Substitutions in an antibody Fv against a Mucor YCII-related protein

The surface covered by the binder lay across helices and strands of a YCII-related domain-containing protein from Mucor, and mixed acidic side chains with aliphatic and aromatic ones. The binder was an antibody Fv made of VH and VL chains. All structures were modelled, and every verdict on whether binding rose, fell or held steady came from computation rather than measurement.

Target sequence: MTDKHHFMVVLHDYTDSGALDRRLSVRDKHLQGALKAESEGNLLVGGAILDNHESSKMKGSVLLLAAKSIEEIDDMIIQDPYYKAKVWEKWEVYPIKW

Starting Fv: VH: QVQLQESGPGLVKPSETLSLTCTVSGGPLLDAVTQLGWIRQPPGKGLEWIGSIDHKGSTNYNPSLKSRVTISVDTSKNQFSLKMNSMTAADTAVYYCARIRVTTYTYPSPRISLYVEYWGQGTLVTVSS VL: QSALTQPPSVSGAPGQRVAISCTGSSANIGAGNDVHWYQQLPRTAPKLLIYGNSERASGVPDRFSGSQSGTSASLVITGLQPEDEADYFCQSIESSSGDWVFGTGTKVTVL

Predicted structure:
């Protein structure tokens, strides 16, 4: 029996000219954490939000997560390499049915 | 584990400015899910919120104190401070610094939850001539 | 601003149940804002007891429980112990301003 719920998280990158370079510089560390969360059943889907499909410049992230609470999600985000390297600026959390 | 410790004078003369500092250890000072604040308690009485400051430097002050209160952050020292002008005997209280947890909800409608996750031990400030 | 209203005191014998009410208005608890509770042991700082209406802080025994309904909240202590003798404060926010509002405080006496 699990007490976890499903959430969609929309994360927005900083908009300064260096933000994409910071994202690329820590991407490997971020992906290591994402693979661990996926193997534990906590990350269901992850992807980048793009400015459009032609230029495909990354502007954020979308995550589908299993977590006990919004507080747990917030804690995960502030520990992520993307938060620590000033890639992710802010986010919204939506409860969803999966 | 996060710990907070107040420092400053315990005695302030009437009409003078109170200046208190809070040192945060065992964790980062601020992030997107925390705020820093001050709360006071007159001897034998209840709790009164003074004000808070978030990670972007935005402040929110108790309207009854707003004209004489300033909260500021010194990230290089992992500290934040309270200045309160024009002290009177009515301001005699134990002053607590606080690390506040912020949660933002979007459903069913937008709202914010704010609570004190960690309290300092408190420092008594007496206003006396 | 306006305080949340709590009874000034409640008492109970060891092992008994006590309940502490926290009454607000449509501008705070009644607007759906969370209620949090703090315990203040004699001559000490407050500490977090319950957050988000009903979630126990780390290390808080399960004899403490919180609930919210309408414009009011309640803290219940079952199996009352001598060490539960303390002051208890509820807290919420005003929706329009984000201003903090504390309860008036309740002294719990263990007989």
């Amino acid at each position: 029996m699990t007490d976890k719920h499903h959430f969609m998280v929309v994360l927005h990158d900083y908009t300064d000219s260096g933000a994409l370079d910071r994202r690329l510089s820590v991407r490997d560390k971020h992906l290591q954490g994402a693979l661990k969360a996926e193997s534990e059943g906590n990350l269901l889907v992850g992807g980048a939000i793009l400015d459009n499909h032609e230029s495909s410049k990354m502007k954020g992230s979308v995550l589908l997560l299993a977590a006990k609470s919004i507080e747990e999600i917030d804690d995960m985000i502030i520990q992520d390499p993307y938060y620590k390297a000033k890639v992710w600026e802010k986010w919204e959390v939506y409860p969803i049915k999966w | 584990q996060v710990q907070l410790q107040e420092s400053g004078p315990g005695l302030v003369k009437p009409s003078e400015t109170l200046s208190l500092t809070c040192t945060v250890s065992g964790g980062p000072l601020l992030d997107a899910v925390t705020q820093l604040g001050w709360i006071r308690q007159p001897p034998g009485k209840g709790l009164e919120w003074i004000g808070s400051i978030d990670h972007k430097g935005s402040t929110n002050y108790n309207p009854s104190l707003k004209s004489r209160v300033t909260i500021s952050v010194d990230t290089s020292k992992n500290q934040f401070s309270l200045k309160m002008n024009s002290m009177t005997a009515a301001d005699t209280a134990v002053y607590y610094c606080a690390r506040i947890r912020v949660t933002t909800y979007t459903y069913p409608s937008p709202r914010i939850s704010l609570y004190v996750e960690y309290w300092g031990q408190g420092t008594l400030v007496t206003v006396s001539s | 601003q306006s305080a949340l209203t709590q009874p000034p005191s409640v008492s109970g014998a060891p092992g008994q149940r006590v309940a502490i009410s926290c009454t607000g208005s449509s501008a705070n608890i009644g607007a759906g804002n969370d209620v949090h509770w703090y315990q203040q042991l004699p001559r000490t700082a407050p500490k977090l007891l319950i957050y988000g209406n009903s979630e126990r802080a780390s290390g808080v025994p399960d004899r403490f429980s919180g609930s919210q309904s309408g414009t009011s909240a309640s803290l219940v202590i079952t199996g009352l112990q001598p060490e539960d003798e303390a002051d208890y404060f509820c807290q919420s926010i005003e929706s329009s301003s984000g201003d903090w509002v504390f309860g008036t405080g309740t002294k719990v006496t263990v007989l």

Numbering runs sequentially along each chain, not by an antibody scheme. Binder residues carry VH or VL, and all others belong to the target.

In the starting model, CDR-H1 (VH Asp31, VH Ala32 and VH Val33) covered Asp74, Ile78, Tyr83 and Trp91, while VH Lys56 in CDR-H2 paired with Glu89. CDR-H3 reached from the helical Ile70, Glu71 and Asp75 to the strand bearing Val93 and Pro95. Each round altered the parent sequence, meaning the best design up to that point, and was compared with it.

Round 1. The substitution VH Tyr115Arg, in CDR-H3, improved predicted binding. The tyrosine had made no consistent contact with the target, whereas arginine formed a salt bridge with Glu71. Its long, positively charged side chain probably suited this acidic stretch of helix. The variant became the parent sequence.

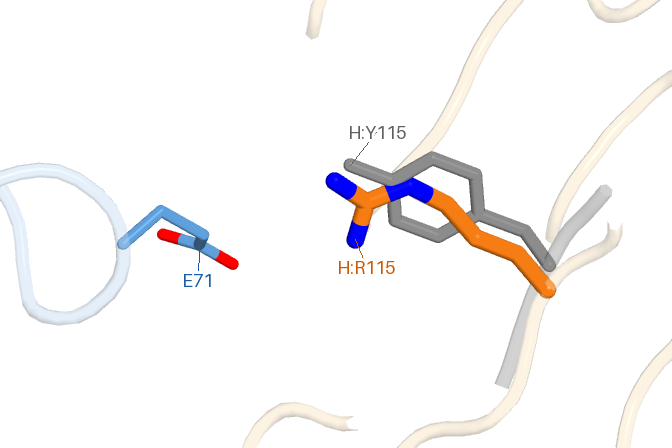
VH Tyr115Arg beside Glu71, with the old side chain in gray, the new one in orange and the target in blue. Dashes in these pictures mark polar contacts in a single prediction; the text counts only contacts that most of the models share.

Round 2. VH Lys56Arg, VH Thr104Ile and VH Thr106Phe together greatly reduced predicted binding, and were dropped. VH Arg56 kept the salt bridge to Glu89, and VH Ile104, like the threonine, only brushed Ile70. VH Phe106 still lay against Glu92 and Tyr94 but lacked threonine's hydrogen bond to the Val93 backbone. A bulky ring may have fitted poorly beside the strand, although no substitution could be singled out.

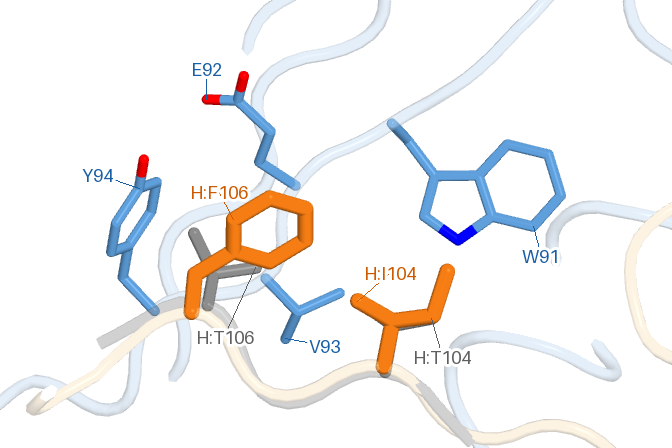
VH Thr106Phe and VH Thr104Ile with Trp91, Glu92, Val93 and Tyr94.

Round 3. With VH Arg101Gln and VH Arg115Tyr, predicted binding fell sharply, so the parent sequence stood. In the parent, VH Arg101 of CDR-H3 hydrogen-bonded to the Glu71 backbone and formed a salt bridge with Asp75, while VH Arg115 paired with Glu71. The variant could not be placed reliably, leaving its contacts unknown. Removing positive charge opposite an acidic helix was a plausible cause.

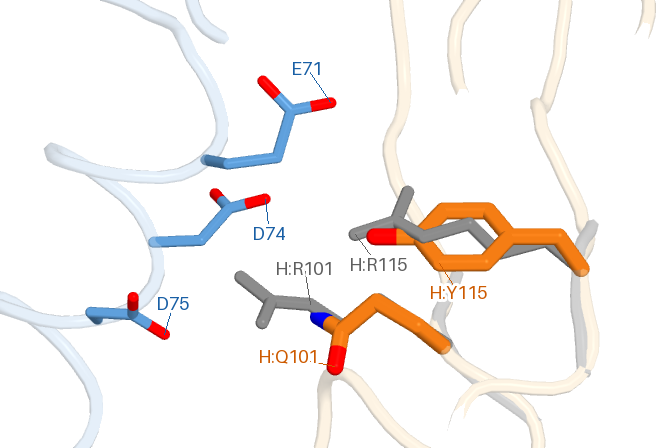
VH Arg101Gln and VH Arg115Tyr, overlaid on the parent's pose, with Glu71, Asp74 and Asp75.

Round 4. VH Asp31Asn with VH Thr106Ser left predicted binding essentially unchanged, and neither was adopted here. The neutral asparagine retained contact with Tyr83 and also reached Ile78. Serine stayed against Glu92 and Tyr94 but lost the hydrogen bond to Val93. Either these shifts offset each other or both mattered little, which made that bond alone a doubtful explanation for round 2.

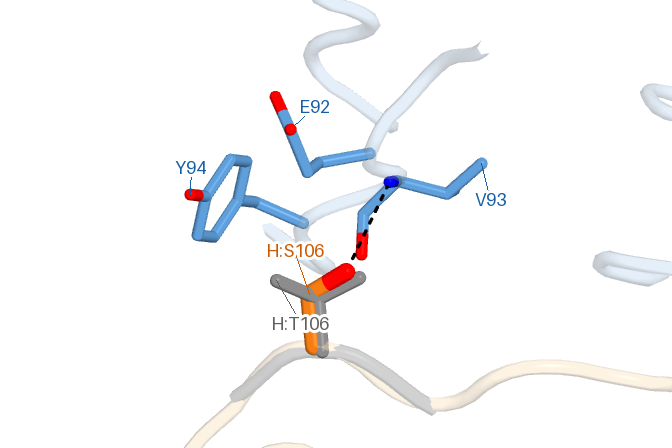
VH Thr106Ser with Glu92, Val93 and Tyr94.

Round 5. Pairing VH Asp31Asn with VL Gly98Asn made no appreciable difference to predicted binding. VH Asn31 again added Ile78 to its contact with Tyr83, while VL position 98, in CDR-L3, had no lasting target contact as either residue. An extra contact evidently did not guarantee a gain, and the parent sequence was retained.

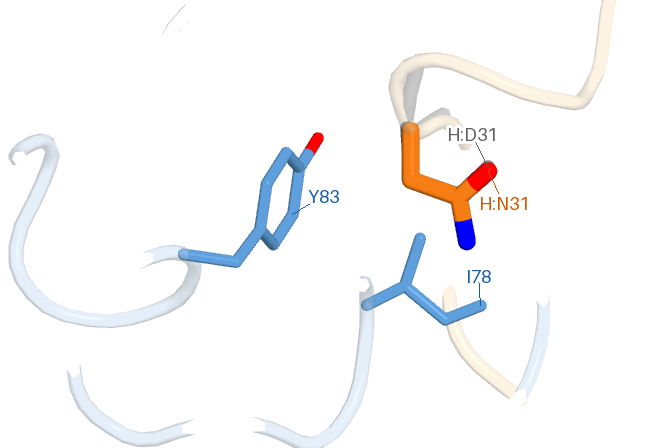
VH Asp31Asn with Ile78 and Tyr83.

Round 6. When VH Thr106Ser was combined with VL Gly98Asn, predicted binding was again about the same. Serine kept Glu92 and Tyr94 without the Val93 hydrogen bond, and VL Asn98 remained out of steady contact. Rounds 4 to 6 together suggested that each of these substitutions was close to neutral. The parent sequence did not change.

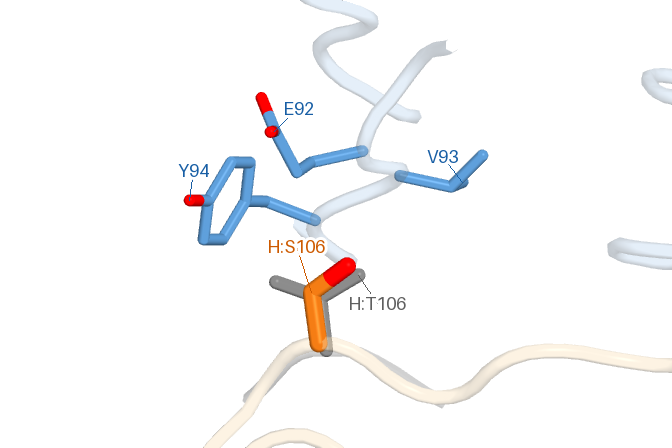
VH Thr106Ser beside Glu92, Val93 and Tyr94.

Round 7. VH Asp31Asn, VH Thr106Ser and VH Tyr107Thr improved predicted binding, and all were carried forward. VH Asn31 contacted Ile78 and Tyr83. VH Ser106 gave up Glu92 but held Tyr94 and, this time, the Val93 hydrogen bond. VH Tyr107 had only skimmed Tyr94 and Pro95, whereas threonine settled against Tyr94. Since the other two substitutions had been neutral in round 4, VH Tyr107Thr appeared to make the difference in this background, perhaps because a smaller side chain let the loop sit better along the strand.

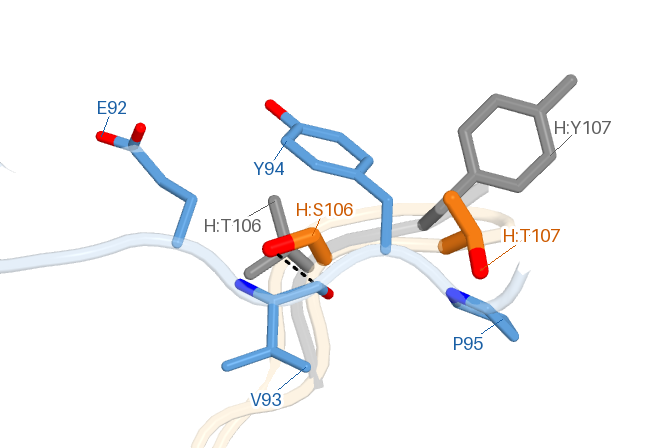
VH Thr106Ser and VH Tyr107Thr with Glu92, Val93, Tyr94 and Pro95.

Round 8. VH Arg101Lys plus VH Thr104Phe brought a large reduction in predicted binding and was discarded. Lysine formed a salt bridge with Asp74, replacing arginine's bridge to Asp75 and its contacts with Glu71, including the backbone hydrogen bond. VH Phe104 was as marginal to Ile70 as threonine had been. A lysine amine may not have matched the reach of arginine's broad guanidinium group, though the phenylalanine could also have contributed.

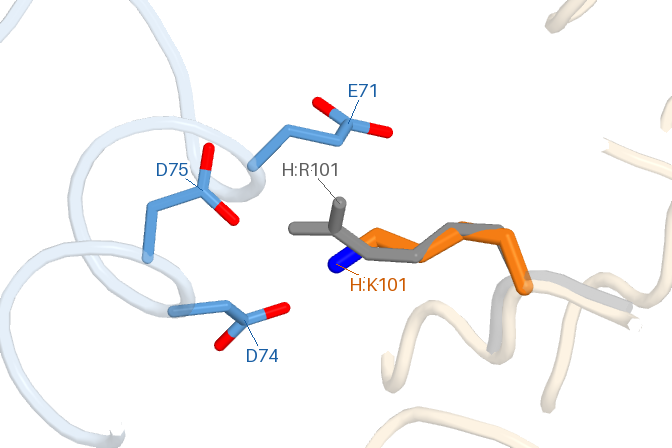
VH Arg101Lys with Glu71, Asp74 and Asp75.

Round 9. VH Ala32Ile, VH Lys56Tyr and VH Ser106Trp strongly reduced predicted binding, and none was kept. VH Ile32 preserved alanine's backbone hydrogen bond to Tyr83 and contacts with Tyr83 and Trp91, adding Lys90. VH Tyr56 lost the Glu89 salt bridge and merely grazed Glu89 and Lys90. VH Trp106 spread over Glu92, Val93 and Tyr94 without serine's hydrogen bond, and VH Asn31 lost Ile78. Lost charge pairing, added bulk or both may have been responsible.

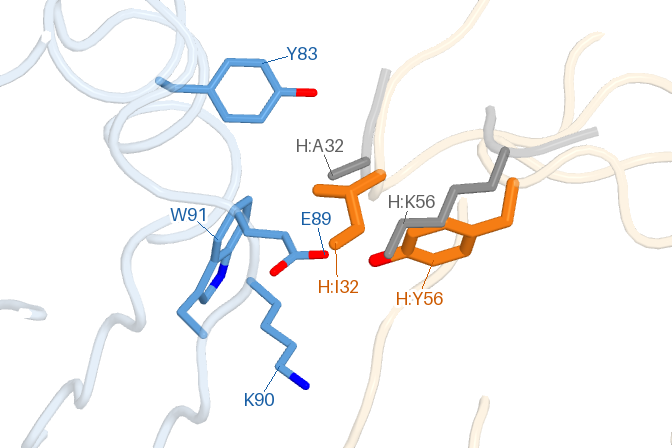
VH Ala32Ile and VH Lys56Tyr with Tyr83, Glu89, Lys90 and Trp91.

Round 10. After VH Asn31Tyr alone, predicted binding was reduced, so asparagine stayed. The tyrosine still met Ile78 but no longer Tyr83, which both aspartate and asparagine had contacted. A compact side chain seemed better able to nestle against that target ring.

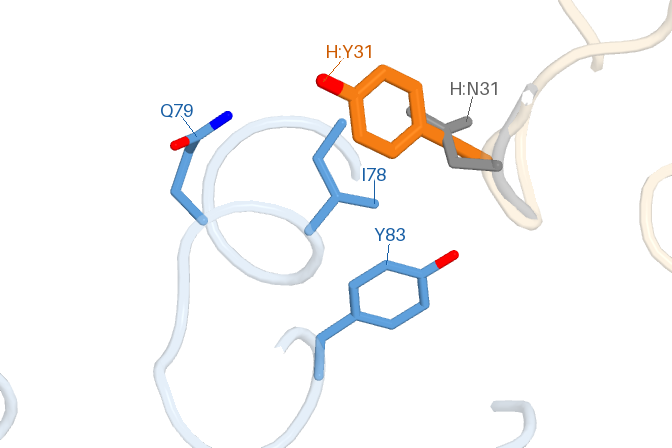
VH Asn31Tyr with Ile78, Gln79 and Tyr83.

Round 11. The reversion VH Arg115Tyr reduced predicted binding by a wide margin and was rejected. The salt bridge to Glu71 gave way to a glancing contact, and elsewhere in the loop VH Ser106 lost its hydrogen bond to Val93. Mirroring round 1, this suggested that the charge pair mattered and might also help seat CDR-H3.

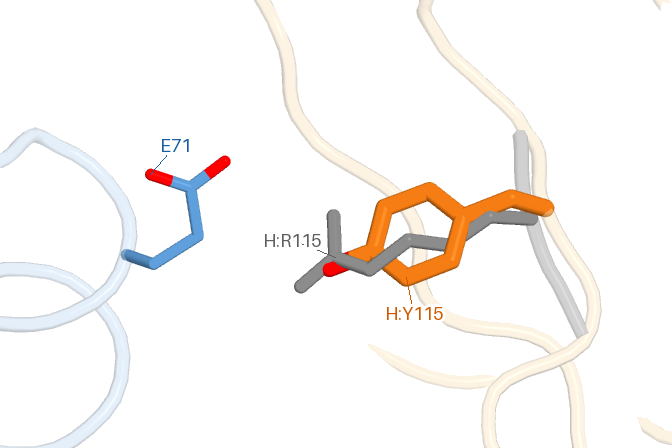
VH Arg115Tyr with Glu71.

Round 12. With VH Arg101Tyr as the sole substitution, predicted binding dropped steeply, and the parent sequence stood. Tyrosine rested against Glu71 and hydrogen-bonded to Asp74, but arginine's Asp75 salt bridge and bond to the Glu71 backbone were gone. A neutral hydroxyl apparently could not replace them. Unlike rounds 3 and 8, this tied the loss to VH position 101 itself.

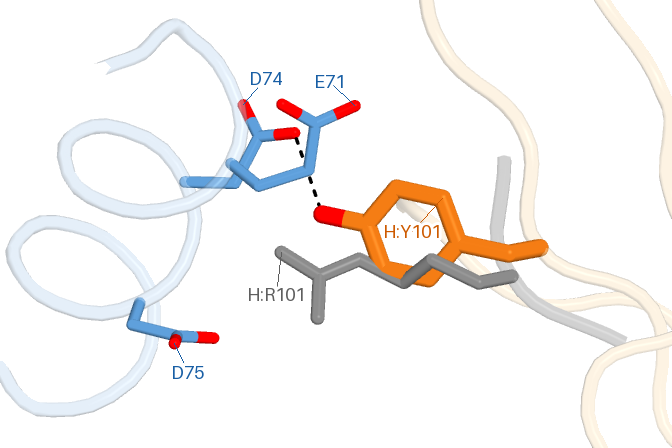
VH Arg101Tyr with Glu71, Asp74 and Asp75.

Round 13. The combination of VH Val33His, VH Tyr105Leu and VH Arg115Lys left predicted binding much reduced and was set aside. In the parent, VH Val33 sat among Asp74, Ile78 and Trp91, VH Tyr105 lay on Ile70, and VH Arg115 paired with Glu71. No dependable binding geometry emerged for the variant. A polar imidazole might have been ill-suited beside Ile78 and Trp91, but the effects could not be separated.

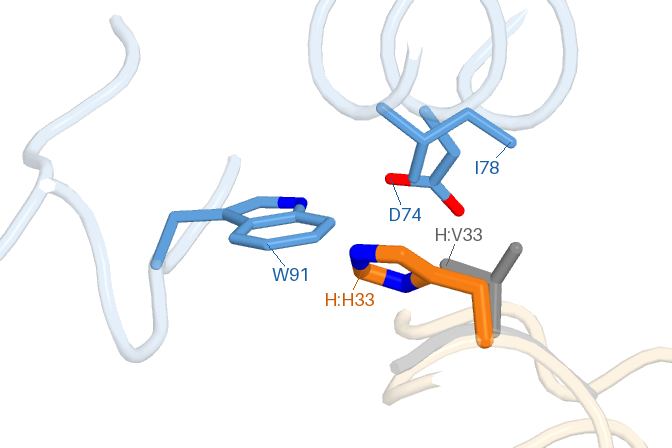
VH Val33His, overlaid on the parent's pose, with Asp74, Ile78 and Trp91.

Round 14. VH Ala32Thr with VH Arg101His severely reduced predicted binding, and neither was retained. The variant's position on the target was too uncertain to assign contacts. Histidine, shorter and mostly uncharged, was unlikely to reproduce arginine's hold on Glu71 and Asp75, and a branched threonine might have crowded the place alanine occupied against Tyr83 and Trp91.

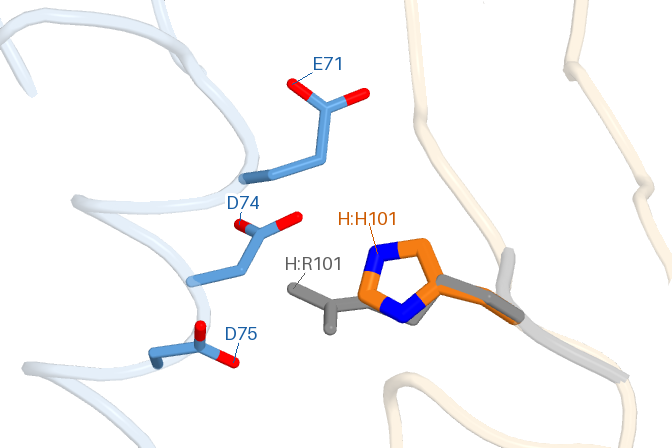
VH Arg101His, overlaid on the parent's pose, with Glu71, Asp74 and Asp75.

Round 15. VH Ser109Pro in CDR-H3 and VL Trp100Leu in CDR-L3 improved predicted binding, giving a new parent sequence. Neither position steadily touched the target before or after. Elsewhere, VH Ser106 regained Glu92 and VH Thr107 loosened from Tyr94, but these contacts did not explain the gain. Proline restricts the backbone and might have steadied the loop, though neither substitution was tested alone.

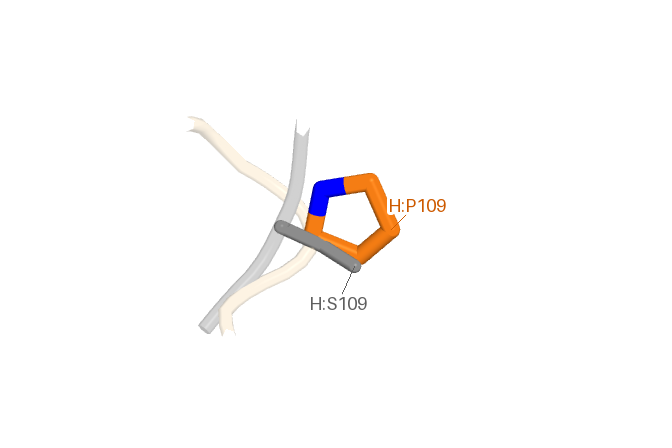
VH Ser109Pro, with no target residue close enough to be drawn.

Round 16. VH Tyr105Arg and VH Thr107Ser caused a large fall in predicted binding and were not kept. Tyrosine had lain against Ile70, which arginine scarcely reached, and serine lost threonine's faint contact with Tyr94 and Pro95. Positive charge, useful opposite the carboxylates, may have been a poor match for the nonpolar Ile70, although the serine might have shared responsibility.

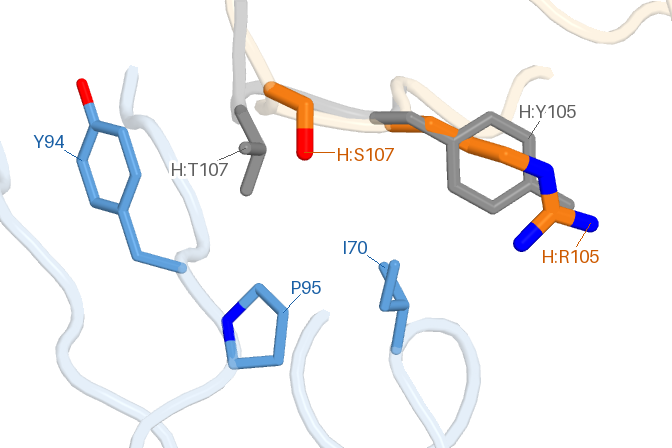
VH Tyr105Arg and VH Thr107Ser with Ile70, Tyr94 and Pro95.

Round 17. On its own, VH Tyr105Ile greatly reduced predicted binding, so tyrosine remained. Isoleucine made only slight contact with Ile70, where the ring had rested. Hydrophobicity alone therefore seemed insufficient. The site probably needed the reach and flat face of an aromatic ring, which the leucine and arginine tried earlier also lacked.

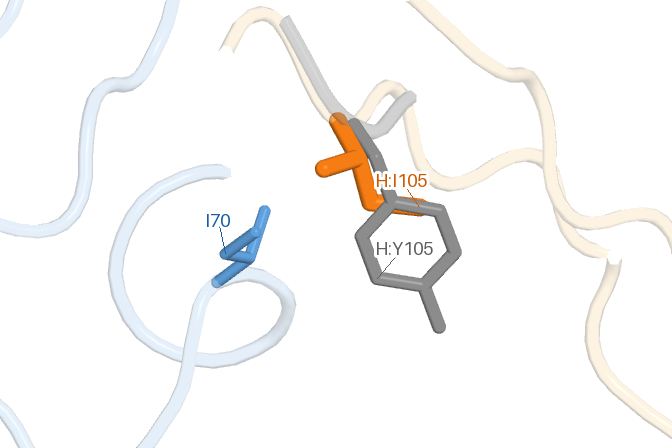
VH Tyr105Ile with Ile70.

The best design overall came from round 15. It carried VH Asp31Asn, VH Thr106Ser, VH Tyr107Thr, VH Ser109Pro, VH Tyr115Arg and VL Trp100Leu. Its predicted binding was greatly improved over the start, and its interface was modelled with confidence.

Final Fv: VH: QVQLQESGPGLVKPSETLSLTCTVSGGPLLNAVTQLGWIRQPPGKGLEWIGSIDHKGSTNYNPSLKSRVTISVDTSKNQFSLKMNSMTAADTAVYYCARIRVTTYSTPPPRISLRVEYWGQGTLVTVSS VL: QSALTQPPSVSGAPGQRVAISCTGSSANIGAGNDVHWYQQLPRTAPKLLIYGNSERASGVPDRFSGSQSGTSASLVITGLQPEDEADYFCQSIESSSGDLVFGTGTKVTVL

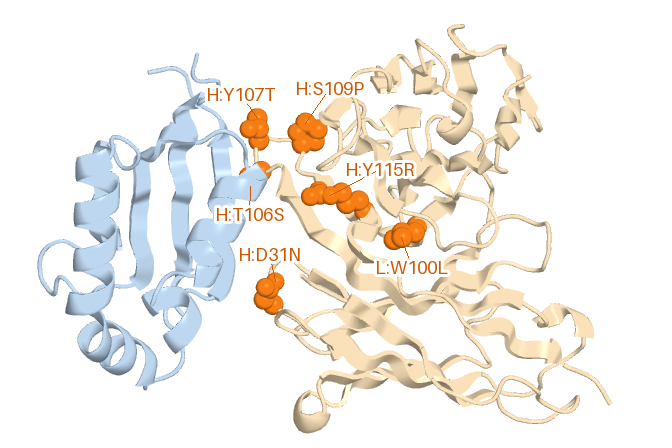
The final complex, with the target in pale blue, the binder in pale orange and side chains that differ from the start as orange spheres.

For this target, the predictions most clearly favored arginine at VH 101 and VH 115, facing the acidic helix at Glu71 and Asp75, and tyrosine at VH 105 over Ile70. They also favored a compact residue at VH 31 against Tyr83, and small hydroxyl-bearing residues at VH 106 and VH 107 along the Glu92 to Tyr94 strand. VH Ala32 and VH Val33 against Trp91, and VH Lys56 opposite Glu89, persisted but were never varied alone, while VH Thr103, hydrogen-bonded to Glu71, went untested. VH Pro109 and VL Leu100 were favored as a pair despite making no steady target contact.

The predictions argued against removing either arginine, replacing the ring at VH 105 with an aliphatic or charged side chain, or placing a large aromatic at VH 31. Less certainly, because other substitutions came with them, they also disfavored lysine in place of either arginine and added bulk at VH 32, VH 33, VH 104 and VH 106.